# Fitting a minibinder to a Dyadobacter DUF1311 protein

The target was a DUF1311 domain-containing protein from Dyadobacter, possibly a single domain of the full protein. Its binding site was a helical surface carrying many charged and polar side chains.

Target sequence: MKKYLLASLIFLVSLNISFGQVNENSYAKAEKEINSVYQKILQEYATDKEFIKNLRSSQRLWIQFRDAEVKARYPDREPGYYSRVHSMCLANLKTELTNERIKTLRVWLAGIEEGNVCAGSVKRKH

Starting minibinder, 63 residues: NENETEIEELEEKIEQLEQKVEELEKLLKAAGMSPTDIMFQVMQYYDVIDDYEEELEKLKEEQ

In silico complex, binder last:
């Protein structure tokens, strides 16, 4: 009886650790992807100086927004207030916010259909 | 002429800032800073580079 209870506890703890690592890896992947997408836009649009200045300003504000959203969702508390899986919760929120930003930024890499009057700075898609 | 000297000085300032940004990025990466946080830290230097590039373009148009 006792060895099966201990094995069950070890199994449950191991599952929680694995989920935490998977979510932190997903955030690390999103971090790499947003940086890569942003740099590709800077390279492709380098001659549109006004756009580059506005994009940098937009990205600066987004980073500040992301951090503010995280602090609003998970305000600073006394040690021990948050659960054991709090790092997973943080990684999930950051990943969601980052993936939404990546989706927005990818518009400049994909382009917009020719004839779209709302294209703005976005390149034409062929 | 005076514009050519000023152009050369601005080009040198831009190059020096770009080298400083590259060195800073390497240091911050080695310190474990995330790519997004590194990006945020270096944005102020690109603001200055943009100002120098704008001035540089104006001087080149005046030639």
């Amino acid at each position: 009886m006792k060895k099966y209870l201990l094995a069950s506890l070890i199994f449950l703890v191991s599952l929680n650790i694995s989920f935490g690592q998977v979510n932190e890896n997903s955030y690390a992947k999103a971090e790499k992807e947003i940086n890569s997408v942003y740099q590709k836009i800077l390279q492709e649009y380098a001659t549109d100086k006004e756009f580059i200045k506005n994009l940098r300003s937009s990205q600066r504000l987004w980073i500040q927004f992301r951090d503010a959203e995280v602090k609003a969702r998970y305000p600073d508390r006394e040690p021990g207030y948050y659960s054991r899986v709090h790092s997973m919760c943080l990684a999930n929120l950051k990943t969601e916010l980052t993936n939404e930003r990546i989706k927005t930024l990818r518009v400049w890499l994909a382009g917009i259909e020719e004839g779209n009057v709302c294209a703005g700075s976005v390149k034409r898609k062929h | 002429n005076e514009n050519e000297t000023e152009i050369e000085e601005l080009e040198e300032k831009i190059e020096q800032l770009e080298q400083k940004v590259e060195e800073l990025e390497k240091l911050l990466k080695a310190a474990g800073m995330s790519p997004t946080d590194i990006m945020f830290q270096v944005m102020q230097y690109y603001d200055v580079i943009d100002d120098y590039e704008e001035e540089l373009e104006k001087l080149k148009e005046e030639q």

The binder's second helix lay across the site, running from the target's Glu31 and Asn35, past Ile63 and Arg60, to Arg56, Lys53 and Lys49. Each candidate added mutations to the current lead, initially the starting design, and was compared with it. All structures and binding effects here were predicted by computer, not measured.

## Candidate 1: binder positions 47 and 53

Alanine in place of Asp47, with tyrosine in place of Glu53, was computed to be strongly unfavorable. No reliable binding pose emerged. The two acids had formed salt bridges with target Arg60 and Lys49, respectively, and neither replacement could supply that negative charge.

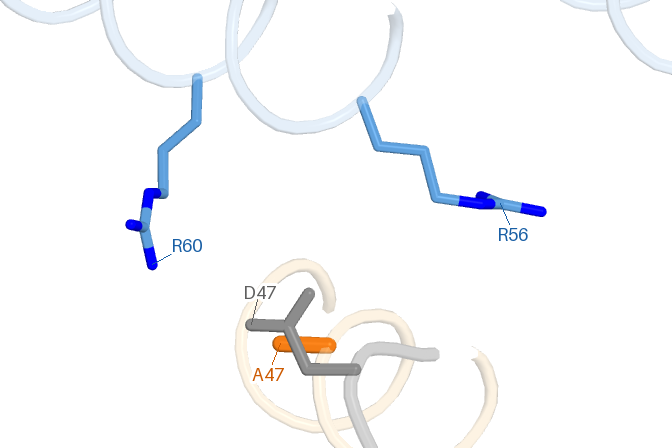
Alanine in place of Asp47 near target Arg56 and Arg60, with the old side chain gray, the new one orange and target residues blue. The close-ups each come from a single predicted structure, whose polar contacts are dashed; the text goes by what most predictions agree on, which may be fewer bonds.

## Candidate 2: binder positions 36 and 40

Glutamate in place of Thr36 and leucine in place of Phe40 were computed to be very unfavorable, leaving the binder's placement uncertain. Thr36 had hydrogen-bonded to target Glu31, which might repel another acid. Phe40 had rested against target Arg60, Ile63 and Gln64, so either mutation could have mattered.

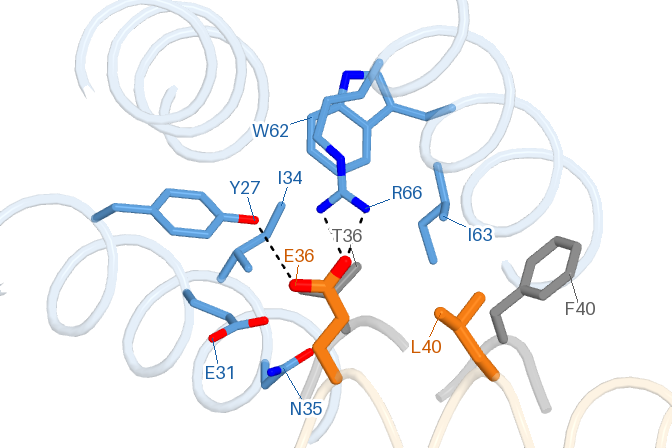
Glutamate in place of Thr36 and leucine in place of Phe40, with target Glu31, Ile63 and Arg66.

## Candidate 3: binder positions 40 and 46

Tyrosine in place of Phe40, alongside glutamate in place of Tyr46, was computed to be favorable. Tyr40 kept the ring's packing and added a hydrogen bond to target Gln64. Glu46 still lay against target Arg56 but now formed a salt bridge too. Binder Asp37 also no longer sat near the like-charged target Asp67. The pair became the current lead, though neither mutation could be credited alone.

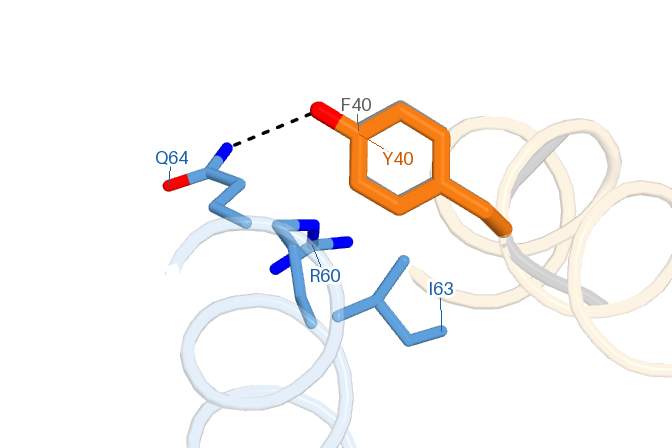
Tyrosine in place of Phe40, with target Arg60, Ile63 and Gln64.

## Candidate 4: binder positions 36 and 54

Phenylalanine in place of Thr36 and methionine in place of Glu54 were computed to be highly unfavorable. No dependable complex was predicted. Phenylalanine lacks the hydroxyl that threonine offered target Glu31, and methionine cannot reproduce Glu54's salt bridge to target Lys53.

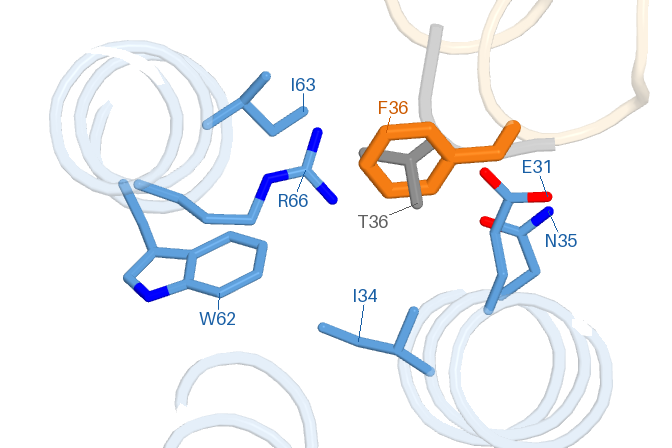
Phenylalanine in place of Thr36, with target Glu31, Ile63 and Arg66.

## Candidate 5: binder positions 21 and 43

Isoleucine in place of Val21, with phenylalanine in place of Met43, was computed to be favorable. Position 21, in the first helix, made no consistent target contact either way. Phe43 retained methionine's packing on target Arg56, Gln59 and Arg60 and also reached Ile63, plausibly because a ring offers a broader nonpolar face. Binder Thr36 gained packing on target Glu31 and a hydrogen bond to target Arg66. Both mutations were carried forward.

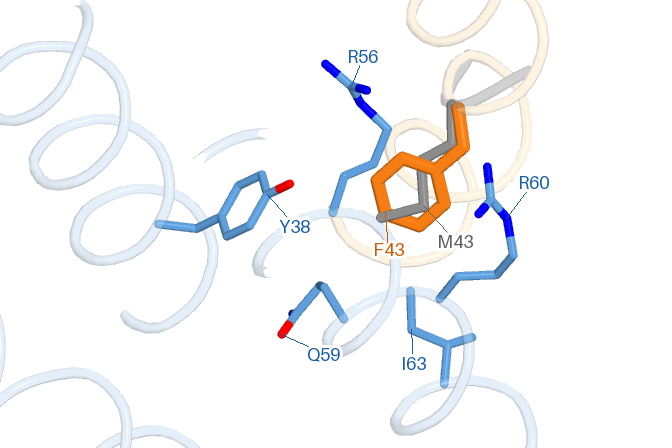
Phenylalanine in place of Met43, with target Arg56, Gln59, Arg60 and Ile63.

## Candidate 6: binder positions 35 and 47

Leucine in place of Pro35 and lysine in place of Asp47 were computed to be sharply unfavorable, with no convincing pose. Pro35 had nestled against target Glu31 and Asn35. Asp47 by now bridged both target Arg56 and Arg60, so reversing its charge probably turned attraction into repulsion.

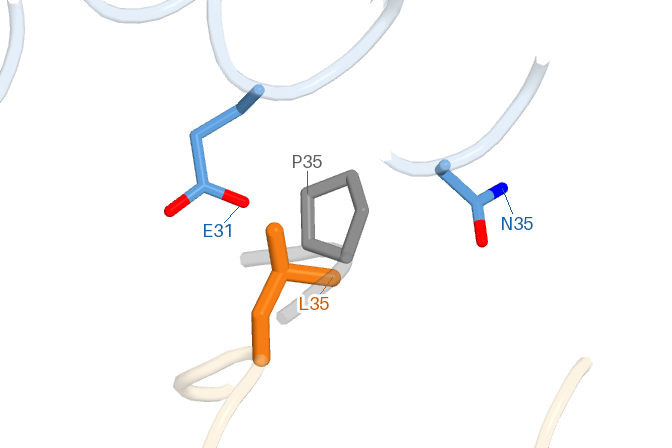
Leucine in place of Pro35, overlaid on the earlier pose, with target Glu31 and Asn35.

## Candidate 7: binder positions 35 and 39

Tyrosine in place of Pro35, with glutamate in place of Met39, was computed to be strongly unfavorable. The binding arrangement became uncertain. Met39 had packed against target Asn35, Tyr38 and Gln59, where a charge might be costly to bury. Tyrosine also replaced a compact residue well suited to starting a helix.

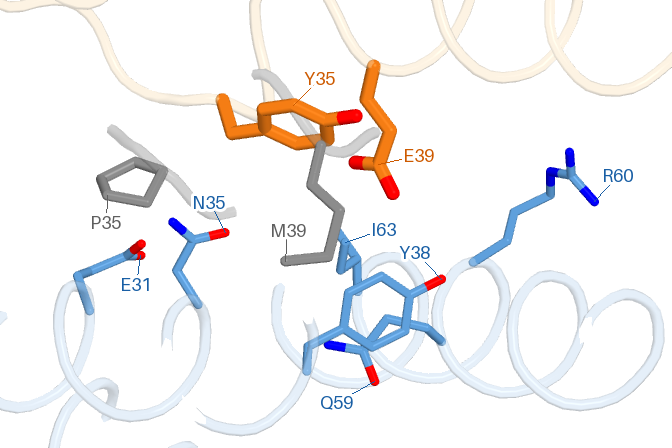
Tyrosine in place of Pro35 and glutamate in place of Met39, overlaid on the earlier pose, with target Glu31, Asn35, Tyr38 and Gln59.

## Candidate 8: binder position 34

On its own, tyrosine in place of Ser34 was computed to be very unfavorable and gave no trustworthy pose. This loop serine had sat against target Glu31, and a large ring may simply not have fitted there.

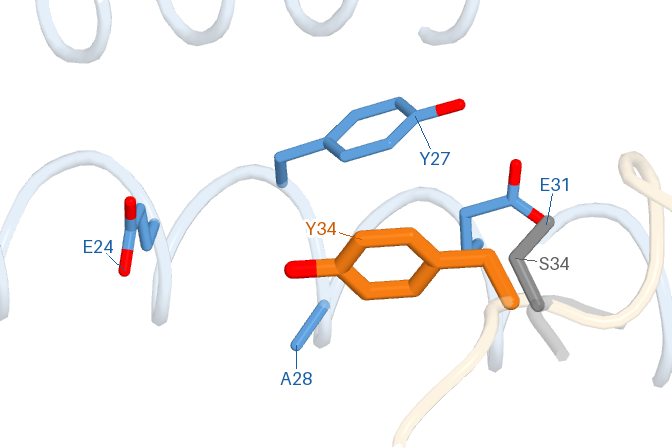
Tyrosine in place of Ser34, with target Tyr27, Ala28 and Glu31.

## Candidate 9: binder positions 43 and 54

Tryptophan in place of Phe43 and aspartate in place of Glu54 were computed to be highly unfavorable. The binder could not be placed reliably. Tryptophan may have crowded the space between target Arg56 and Ile63, while the shorter acid may have struggled to reach target Lys53.

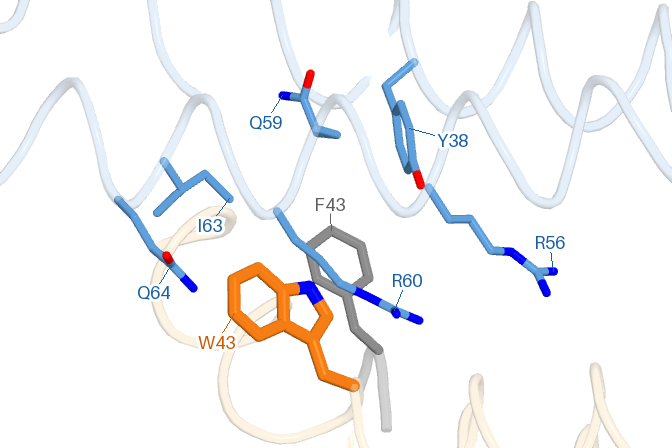
Tryptophan in place of Phe43, with target Arg56, Gln59, Arg60 and Ile63.

## Candidate 10: binder positions 40 and 43

Tryptophan in place of Tyr40, with valine in place of Phe43, was computed to be severely unfavorable, yielding no credible pose. Both original rings had leaned on target Arg60 and Ile63. Enlarging one while shrinking the other may have spoiled their shared fit.

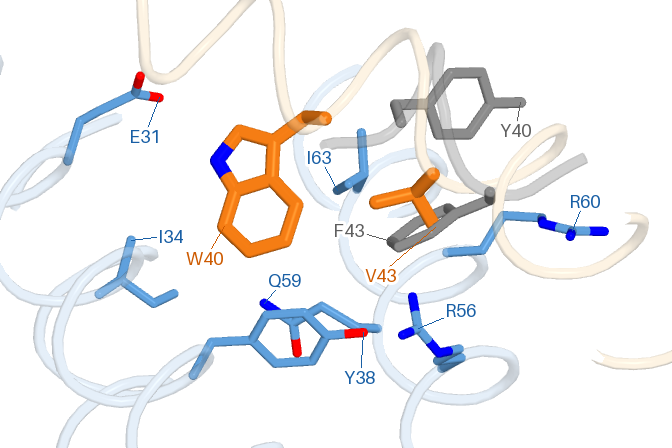
Tryptophan in place of Tyr40 and valine in place of Phe43, with target Arg56, Arg60 and Ile63.

## Candidate 11: binder positions 39 and 54

Asparagine in place of Met39 and tyrosine in place of Glu54 were computed to be unfavorable. Asn39 traded methionine's broad packing for a hydrogen bond to target Asn35, and Tyr54 lost the salt bridge to target Lys53. Thr36 also gave up the contacts gained in candidate 5.

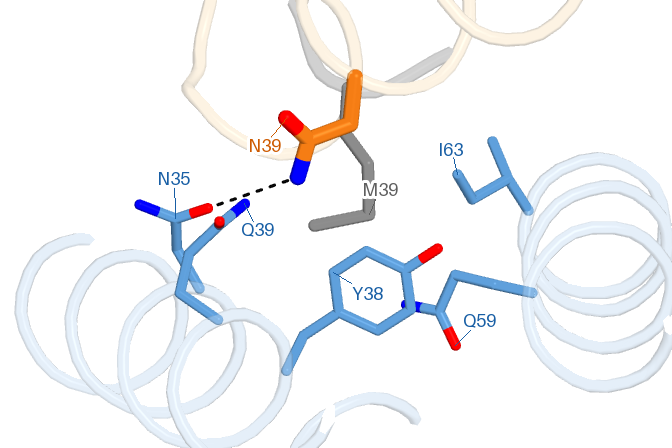
Asparagine in place of Met39, with target Asn35, Tyr38 and Gln59.

## Candidate 12: binder position 43

Methionine in place of Phe43 was computed to be unfavorable. The side chain no longer reached target Ile63, and binder Thr36 lost its Glu31 packing and merely rested against target Arg66 without hydrogen-bonding. This lone reversal supported phenylalanine's part in candidate 5's gain.

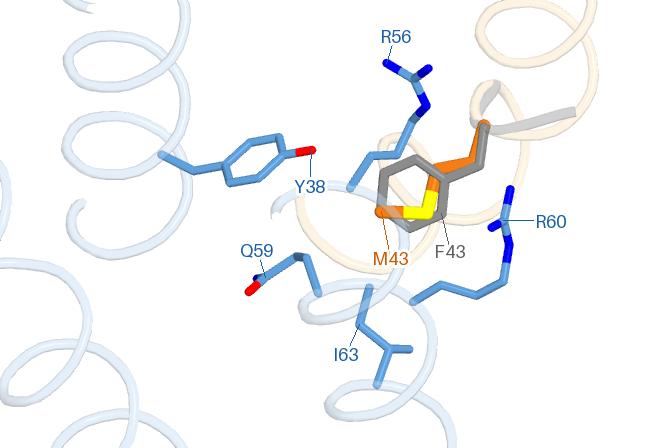
Methionine in place of Phe43, with target Arg56, Gln59, Arg60 and Ile63.

## Candidate 13: binder positions 40 and 46

Alanine in place of Tyr40, with glutamine in place of Glu46, was computed to be roughly neutral. Ala40 only grazed target Ile63, while Gln46 kept its packing on target Arg56 and exchanged the salt bridge for a hydrogen bond. The lost contacts did not explain so little change, but evidently neither ring nor charge was indispensable here. The current lead stayed.

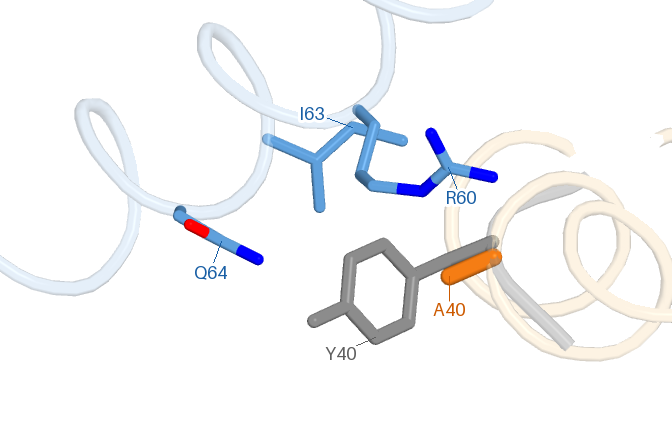
Alanine in place of Tyr40, with target Arg60, Ile63 and Gln64.

## Candidate 14: binder position 43

Tryptophan in place of Phe43, this time alone, was computed to be strongly unfavorable. Again no reliable pose appeared, so this mutation could account for candidate 9 by itself. The space beside target Arg56, Gln59, Arg60 and Ile63 seemed to suit one ring but not two fused rings.

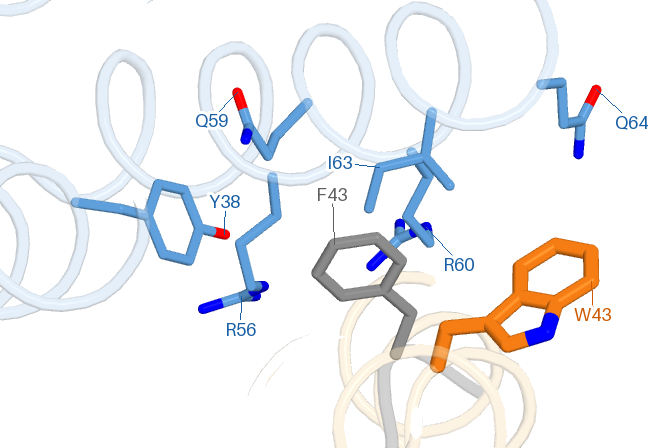
Tryptophan in place of Phe43, with target Tyr38, Arg56, Arg60 and Ile63.

## Candidate 15: binder position 54

Histidine in place of Glu54 was computed to be unfavorable. The salt bridge to target Lys53 vanished, as did the contacts Thr36 had gained in candidate 5. Histidine is mostly uncharged at neutral pH, which suggested that the acid had been useful.

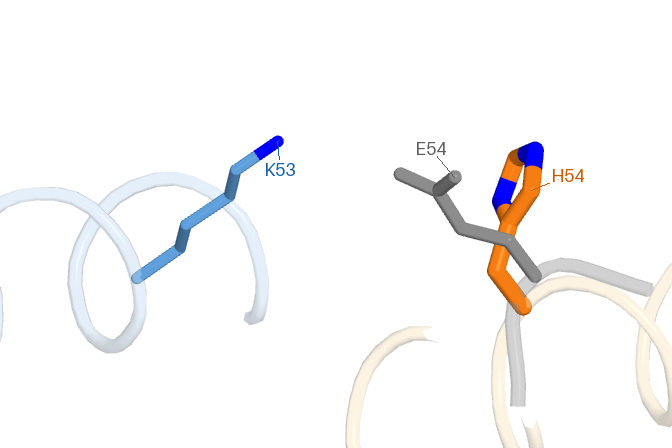
Histidine in place of Glu54, with target Lys53.

## Candidate 16: binder position 33

Alanine in place of Met33 was computed to be favorable. Neither side chain made steady contact with the target, but neighboring Ser34 gained a hydrogen bond to target Glu31. Perhaps the smaller residue let the loop settle differently. This candidate became the current lead.

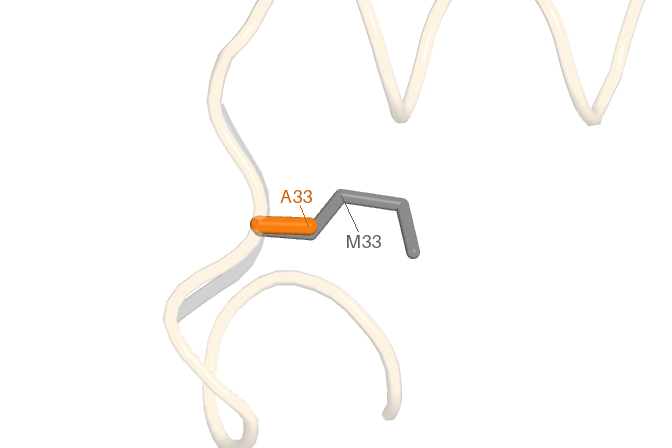
Alanine in place of Met33, with no target residue close enough to draw.

## Candidate 17: binder position 44

Proline in place of Gln44 was computed to be about neutral. Both residues only brushed target Arg60, although binder Phe43 gained packing on target Tyr38. Proline usually disturbs a helix, and the contacts left its tolerance unexplained. It was not kept.

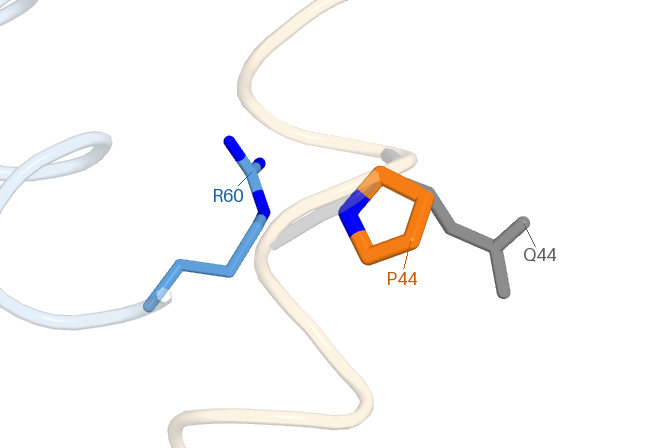
Proline in place of Gln44, with target Arg60.

## Candidate 18: binder positions 37 and 43

Asparagine in place of Asp37 and leucine in place of Phe43 were computed to be very unfavorable. Position 37 lost a faint contact with target Arg66, Leu43 missed target Gln59 and Ile63, and Ser34 lost its hydrogen bond. New packing by binder Thr36 on target Arg66 and binder Met39 on target Ile63 apparently did not compensate.

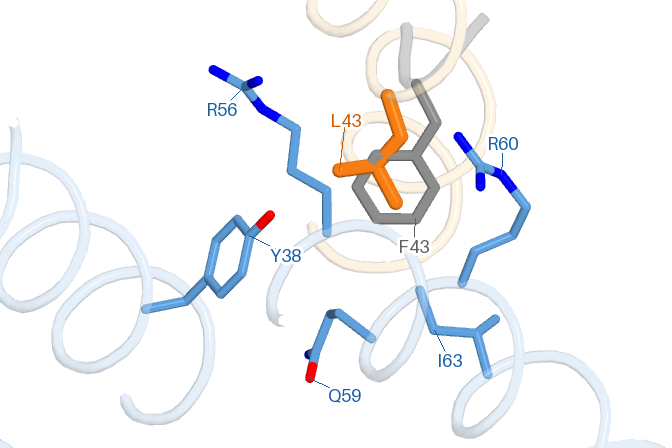
Leucine in place of Phe43, with target Arg56, Gln59, Arg60 and Ile63.

## What this target wants

Candidate 16 was the best overall, computed to be far more favorable than the start, with a confidently predicted interface. It carried the mutations to Ile21, Ala33, Tyr40, Phe43 and Glu46.

Final sequence: NENETEIEELEEKIEQLEQKIEELEKLLKAAGASPTDIMYQVFQYEDVIDDYEEELEKLKEEQ

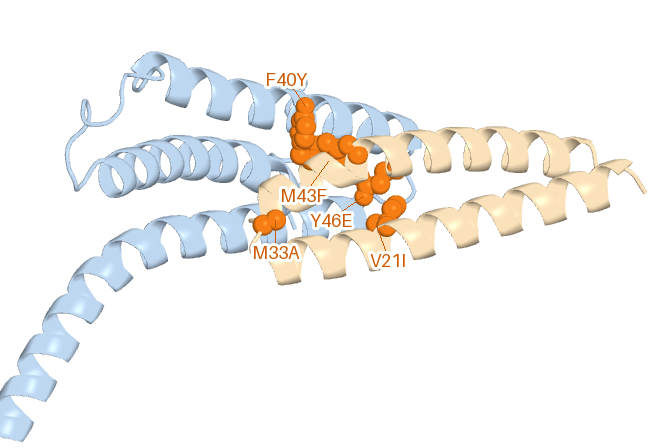
The final complex, with the target pale blue, the binder pale orange and side chains that differ from the start as orange spheres.

The predictions favored compact binder residues around target Glu31: Ser34 and Thr36 for hydrogen bonds, Pro35 for packing, and alanine just behind them at 33. In the middle, they favored Met39 against target Tyr38 and, most clearly, phenylalanine at 43, spanning target Arg56 to Ile63. Binder Tyr40 added contacts but appeared dispensable.

Toward the basic end, the models paired binder Glu46, Asp47 and Asp50 with target Arg56, and Asp47 also with Arg60. Position 46 tolerated glutamine alongside Ala40. Glutamate remained preferred at 54, although its salt bridge was not among the final contacts.

The predictions argued most directly against tryptophan or methionine at 43, tyrosine at 34 and histidine at 54. With evidence only from paired mutations, they also discouraged larger residues at 35 and 36, polar ones at 39, smaller aliphatic ones at 43, and removing or reversing the charge at 47.